The target is a vertebrate UBX domain-containing protein: SQRDAQEKEIAEQAKREQLKQEKQQEKEALMASLAESLPPEPAAEGAEAPVTRLRVRTPQGEFLERRFLVSQPLRALITFVASRGFAQRDFKLLTTFPRRDLSVLDPDKSFEELKLFPQETLFLEARN

The starting binder is a nanobody: QVQLQESGGGLVQAGGSLRLSCAASGRTGSILATGWFRQAPGKEREFVTAITDGGDTTNYADSVKGRFTISRDNAKNTAYLQMNSLKPEDTAVYYCAGAFLLSDGEFSLKEYWGQGTQVTVSS

The predicted pose of the binder on its target:
Amino acid sequence: SQRDAQEKEIAEQAKREQLKQEKQQEKEALMASLAESLPPEPAAEGAEAPVTRLRVRTPQGEFLERRFLVSQPLRALITFVASRGFAQRDFKLLTTFPRRDLSVLDPDKSFEELKLFPQETLFLEARN
Amino acid sequence: QVQLQESGGGLVQAGGSLRLSCAASGRTGSILATGWFRQAPGKEREFVTAITDGGDTTNYADSVKGRFTISRDNAKNTAYLQMNSLKPEDTAVYYCAGAFLLSDGEFSLKEYWGQGTQVTVSS
Repeated sequence: SQRDAQEKEIAEQAKREQLKQEKQQEKEALMASLAESLPPEPAAEGAEAPVTRLRVRTPQGEFLERRFLVSQPLRALITFVASRGFAQRDFKLLTTFPRRDLSVLDPDKSFEELKLFPQETLFLEARN
Repeated sequence: QVQLQESGGGLVQAGGSLRLSCAASGRTGSILATGWFRQAPGKEREFVTAITDGGDTTNYADSVKGRFTISRDNAKNTAYLQMNSLKPEDTAVYYCAGAFLLSDGEFSLKEYWGQGTQVTVSS
């Protein structure tokens, strides 16, 4: 009957909305967990250890910026951008002049070893 | 294709100033960053500085800090390198390079280079 078809369509839409909400909640929880795992951000001035300021341009043209100790690993930057919604599975993280894809490097190498100091601007590129 | 054209080079006395321009033209995407490099005779090309499409400067080479300033004019799609307090050691061919995001399908970042402009600083 027409009423049975309408009830089935409503139920299917409700299920799709529930799954969408569950996926969004899972993403938000992961982002929050990643943000909590970051080391403390060093002071802009007067830090007792060398600092780098890293700035990441999103595809939308906004910048994500954070300071790190140069001794900290690349993984800290990867975690930072992921906590802002740019997961490594979905985005490459690039330098320019020369172009380097940081996503394929050993994430345990320090910013000092990778020559990402005293400041650097990086670019996110969506993976297809 | 994207084309980059440098201008503003020339001969100048030590202590003088020059302003280099890098004009971008072409039919692809937006320029995301413009960089300046230089190469003195018999030496490797070295990075001087770069500026993003948001106007943020990344770094200056130590040898030019406090003397050179990069800027851009978005309306003219042009980046500038203001070079003050020039020294004979600044003599080089100056190259501009642009990083572009291609809008057509891949969204891949590409780098393009100009032909260079000579700067000669006499003592």

Both chains are numbered sequentially, without antibody numbering. The site combines a target loop, T95 to R99, with strands carrying R55, R57, T121, F123 and E125. Initially, several nanobody side chains surround the target's F97, CDR2 pairs aspartates with the arginines, and CDR3 reaches F123 and E125.

Every structure and change in binding here is computed, not measured. Each variant is compared with the working design, the best one so far.

## Tyrosine at 110

The binder's K110, in CDR3, has no lasting contact with the target. Does K110→Y sacrifice binding strength?

Yes, predicted strength falls, and the starting design stays. The variant has no reliable pose, so contacts cannot explain why.

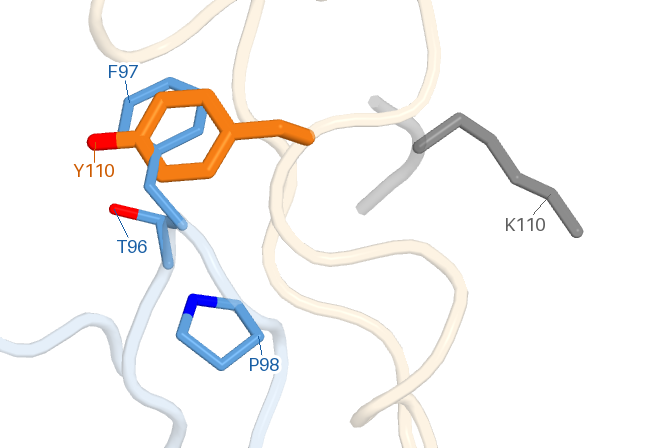
K110→Y overlaid on the earlier pose near target T96, F97 and P98, with the old side chain gray, the new one orange and the target blue. Here and below, any dashes link polar atoms that lie close in one sampled model; the text goes by what most predictions agree on, which may be fewer bonds.

## Arginine at 111

The binder's E111 lies against target F97 and hydrogen bonds to its backbone. How does E111→R affect the favourability of binding?

It goes down in the prediction, again without a trustworthy pose. Reversing the charge near the target's R99 may be responsible.

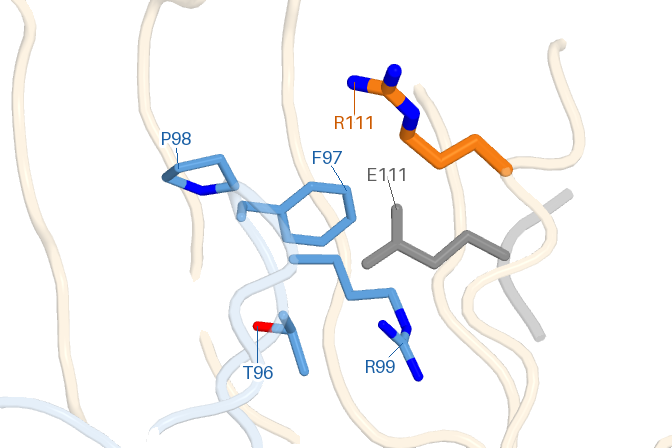
E111→R with target T96, F97, P98 and R99.

## Glutamine at 50

In CDR2, the binder's A50 rests on target F97. Does A50→Q damage binding?

It doesn't; predicted binding improves, and this becomes the working design. Q50 keeps the F97 contact and hydrogen bonds to target T96 and the backbone of T96 and F97. Its amide probably satisfies polar groups that alanine cannot, outweighing the loss of binder E111's bond to the loop.

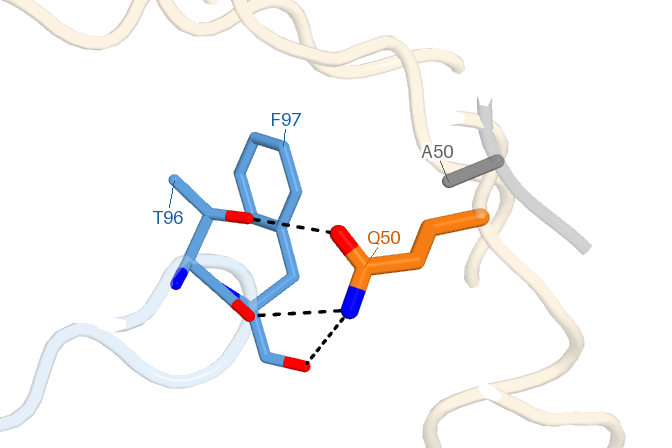
A50→Q with target T96 and F97.

## Phenylalanine at 98

The binder's G98, in CDR3, only grazes target F97. Does G98→F cost binding strength?

Yes, modelled strength drops. The ring makes no better contact, and binder Q50 loses its bonds to the loop backbone, suggesting that the bulk disturbs the fit nearby.

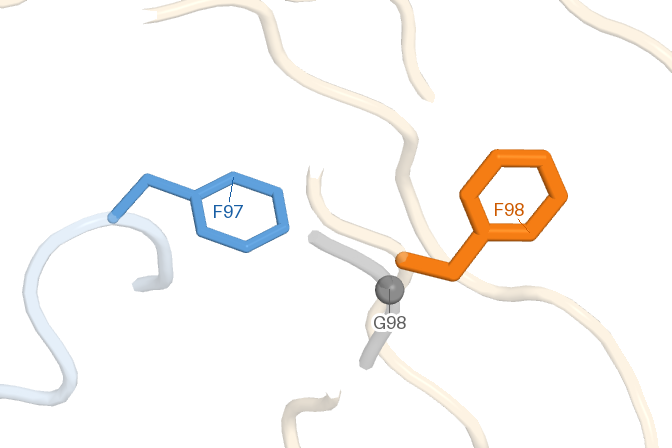
G98→F with target F97.

## Arginine at 108

The binder's S108, also in CDR3, brushes target E125. What does S108→R do to the favourability of binding?

It is essentially unaffected in the model, and serine stays. Arginine merely skims target E125 and N128, forming no salt bridge despite the nearby opposite charge.

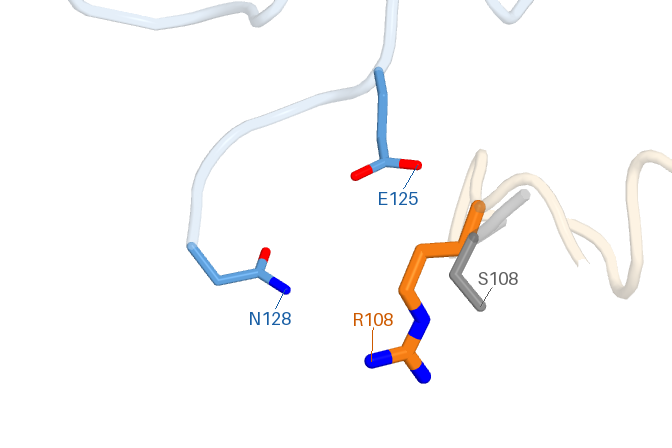
S108→R with target E125 and N128.

## Proline at 109

The binder's L109 sits against target L94, and its backbone hydrogen bonds to target E125. Does L109→P harm binding?

It does; predicted binding suffers. Proline touches target F123 but loses both of leucine's interactions. It has no backbone NH to donate, a likely handicap that a new bond from binder S108 to E125 does not offset.

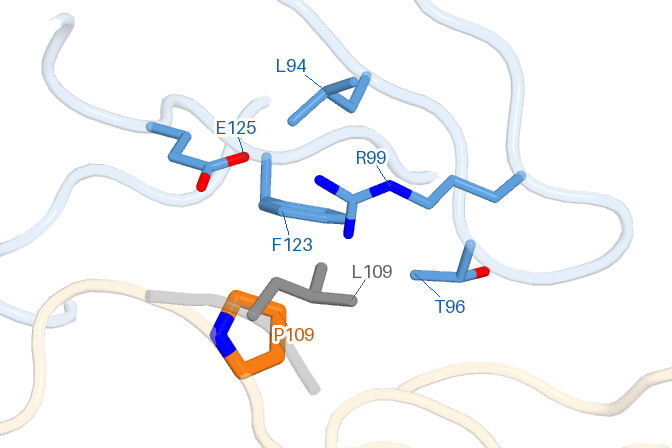
L109→P with target L94, T96, R99, F123 and E125.

## Positions 50 and 53

The binder's Q50 bonds to the target's T96–F97 loop, while its D53 forms a salt bridge with target R57. Does Q50→A/D53→W give up binding strength?

Yes, computed strength declines. A50 only just reaches target F97, and W53 only just reaches target F63. Undoing the earlier glutamine gain probably hurts, though the two swaps cannot be separated here.

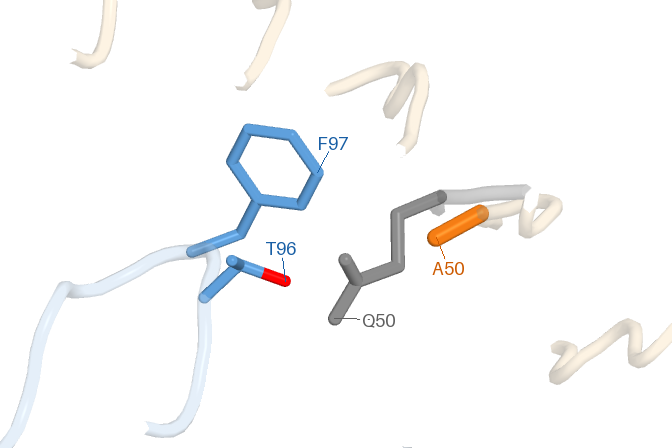
The Q50→A swap with target T96 and F97.

## Isoleucine at 58

The binder's T58, in CDR2, has no consistent target contact. How does the favourability of binding respond to T58→I?

It is predicted to go down. Isoleucine scarcely meets target Q119, while binder Q50 loses its bonds to the loop backbone. The cost may come indirectly, through a shift in CDR2.

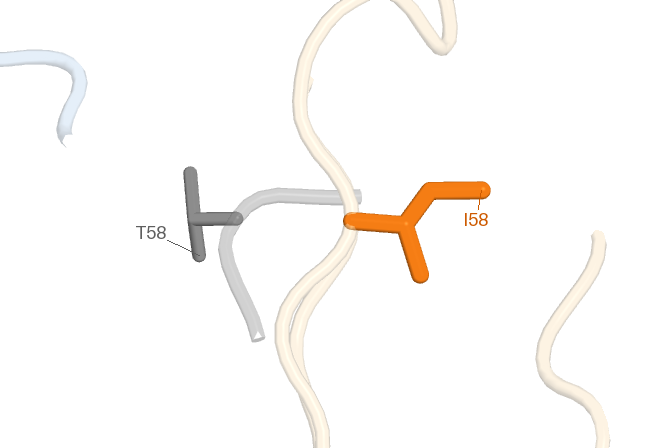
T58→I, with the old binder overlaid on the new pose and no target residue near enough to draw.

## Phenylalanine at 54

The binder's G54, in CDR2, lightly touches target R55 and F63. Is G54→F damaging to binding?

It is; modelled binding suffers. The ring settles against target F63 and T121, which looks useful, so the contacts leave this result unexplained.

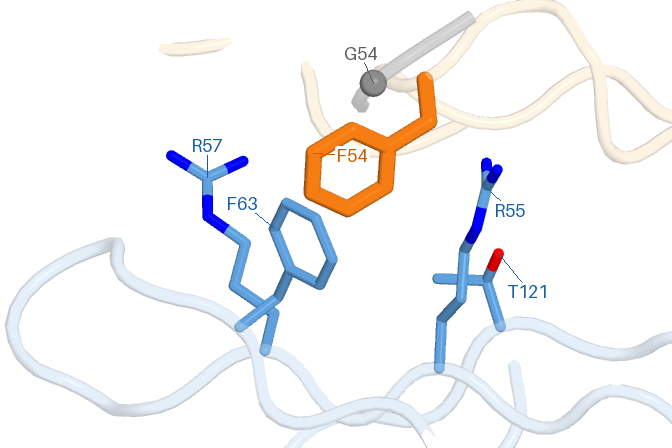
G54→F with target R55, R57, F63 and T121.

## Positions 98 and 109

The binder's G98 grazes target F97, and its L109 engages target L94 and E125. Does G98→S/L109→E sacrifice strength?

Yes, predicted strength is lost. Serine adds no real contact. Glutamate forms a salt bridge with target R99 but surrenders leucine's packing and backbone bond. That may be a poor trade, although either swap could be responsible.

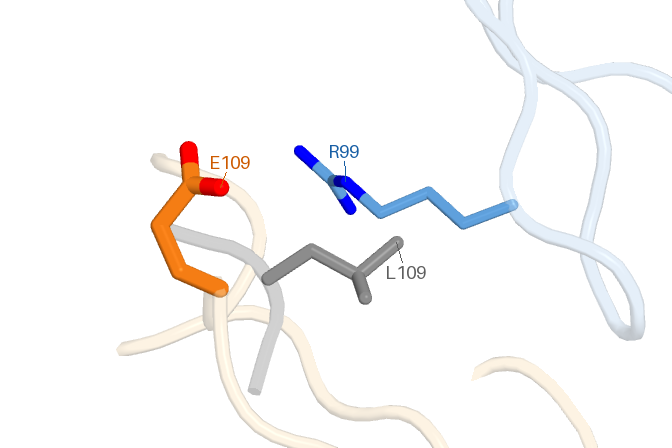
L109→E with target R99, the old binder overlaid on the new pose.

## Tryptophan at 54

The binder still has G54, at the edge of target R55 and F63. How is the favourability of binding affected by G54→W?

It goes down in the calculation. Tryptophan spreads across the target's R53 to R55, E65, Q119 and E120, but binder Q50 loses its bond to the T96 backbone. With phenylalanine's result, this suggests that aromatic bulk suits this charged patch poorly.

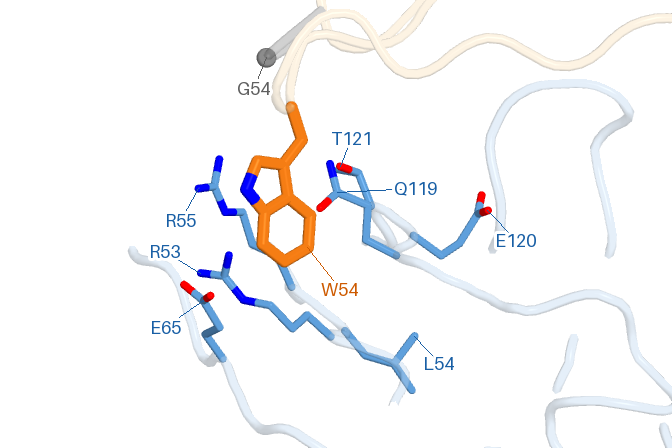
G54→W with target R53, L54, R55, E65, Q119, E120 and T121, the old binder overlaid on the new pose.

## Lysine at 33

In CDR1, the binder's A33 nestles against target T96 and F97. Does A33→K impair binding?

It does; binding is predicted to suffer. Lysine gains a hydrogen bond to target T96 and a salt bridge with target E120, but binder Q50 loses its bonds to the loop. The two long side chains probably compete for the same space.

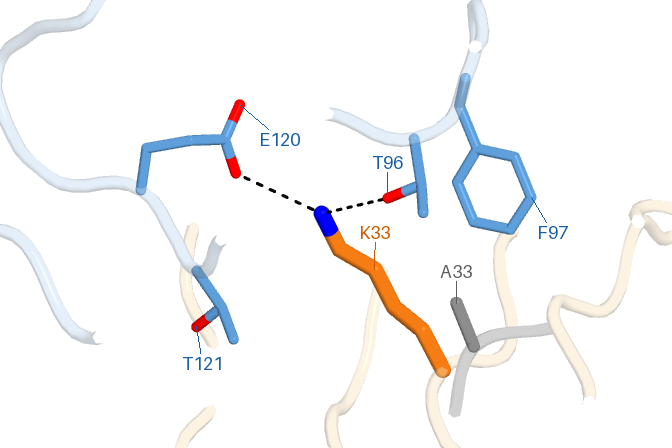
A33→K with target T96, F97, E120 and T121.

## Tryptophan at 99

The binder's A99, in CDR3, leans on target F97. Does A99→W cost binding strength?

Yes, the model expects weaker binding. Tryptophan covers target L94, T96, F97 and R99, but binder A33 loses F97 and Q50 loses its bond to the T96 backbone. So large a ring may push the loop away from its other partners.

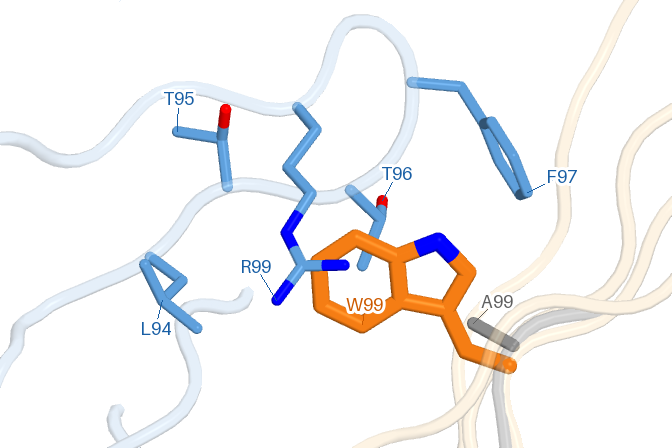
A99→W with target L94, T95, T96, F97 and R99.

## Aspartate at 54

The binder's G54 remains in glancing contact with target R55 and F63. What happens to the favourability of binding with G54→D?

It goes up in the prediction, and D54 joins Q50 in the working design. Aspartate forms a salt bridge with target R55, and binder D56 gains one with target R53, although binder D53 lets go of R57. A small acid seems to complement these arginines better than either ring did.

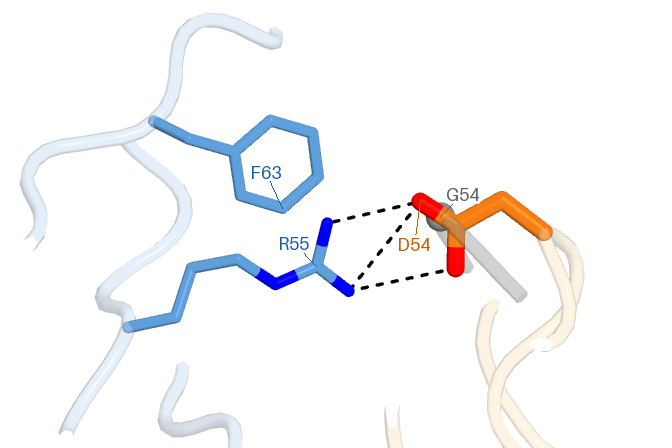
G54→D with target R55 and F63.

## Positions 99 and 109

The binder's A99 now contacts target T96 and F97, while its L109 still holds target L94 and E125. Does A99→F/L109→H damage binding?

It doesn't; predicted binding improves, and both swaps carry forward. F99 fits against target L94, T96, F97, R99 and F123. H109 keeps the backbone bond to E125, adds bonds to E125 and R99, and lies against L94 and F123.

Phenylalanine may fill space that tryptophan overfills, while histidine offers both a flat face and polar atoms. Neither appears alone, so the credit belongs to the pair.

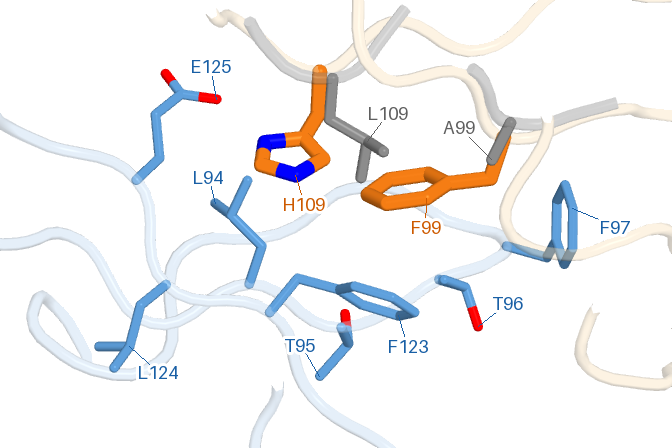
A99→F/L109→H with target L94, T95, T96, F97, F123, L124 and E125.

## Positions 52 and 111

The binder's T52 rests on target T121. Its E111 lies along target F97 to R99, bonding to the backbone. Does T52→I/E111→Y sacrifice strength?

Yes, modelled strength falls. Isoleucine keeps the T121 contact, while tyrosine bonds to the backbone of target T95 and T96 instead. Binder D56 also loses its salt bridge with target R53. Removing the acid beside R99 may contribute, but the effects are entangled.

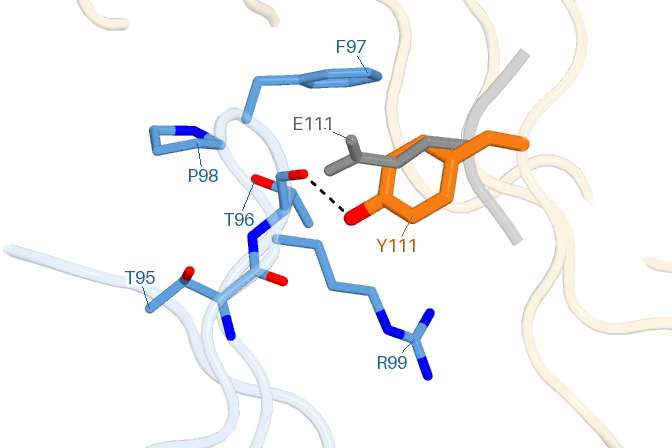
E111→Y with target T95, T96, F97, P98 and R99.

## Positions 54 and 58

The binder's D54 pairs with target R55, and its T58 backbone now bonds to target Q119. How does D54→S/T58→I affect the favourability of binding?

It goes down sharply in the prediction. Neither new residue keeps a lasting contact, and binder D56 loses its bridge to target R53. Both swaps plausibly contribute, since aspartate helped earlier and isoleucine hurt on its own.

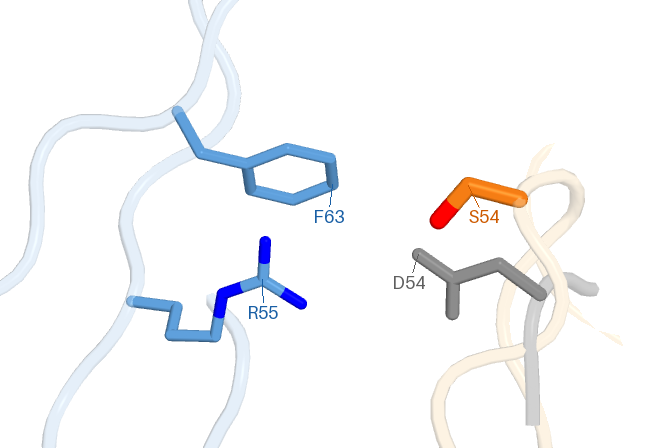
D54→S with target R55 and F63.

## What the target wants

The best design carries A50→Q/G54→D/A99→F/L109→H, with a confidently modelled interface and far better predicted binding than the start: QVQLQESGGGLVQAGGSLRLSCAASGRTGSILATGWFRQAPGKEREFVTQITDDGDTTNYADSVKGRFTISRDNAKNTAYLQMNSLKPEDTAVYYCAGFFLLSDGEFSHKEYWGQGTQVTVSS

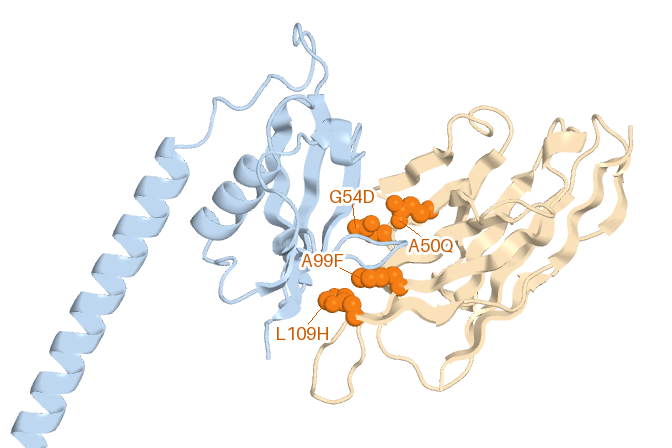
The final complex, with the target pale blue, the binder pale orange and the changed side chains as orange spheres.

The predictions favor a close fit around the target's F97, supplied by binder A33, F37, Q50, A97, F99 and E111. Position 50 suits an amide that can bond to T96, and 111 is best left as glutamate. Phenylalanine at 99 and histidine at 109 work as a pair, covering target L94 and F123 while histidine bonds to E125. The target's R53 and R55 call for small acids at binder positions 54 and 56, and threonine is worth keeping at 58, near target Q119.

The predictions disfavor long or bulky side chains at binder positions 33 and 98, aromatic rings at 54, tryptophan at 99, proline at 109, tyrosine at 110 and arginine at 111. New contacts often fail to pay when they come at the expense of the existing hold on the target's T96–F97 loop.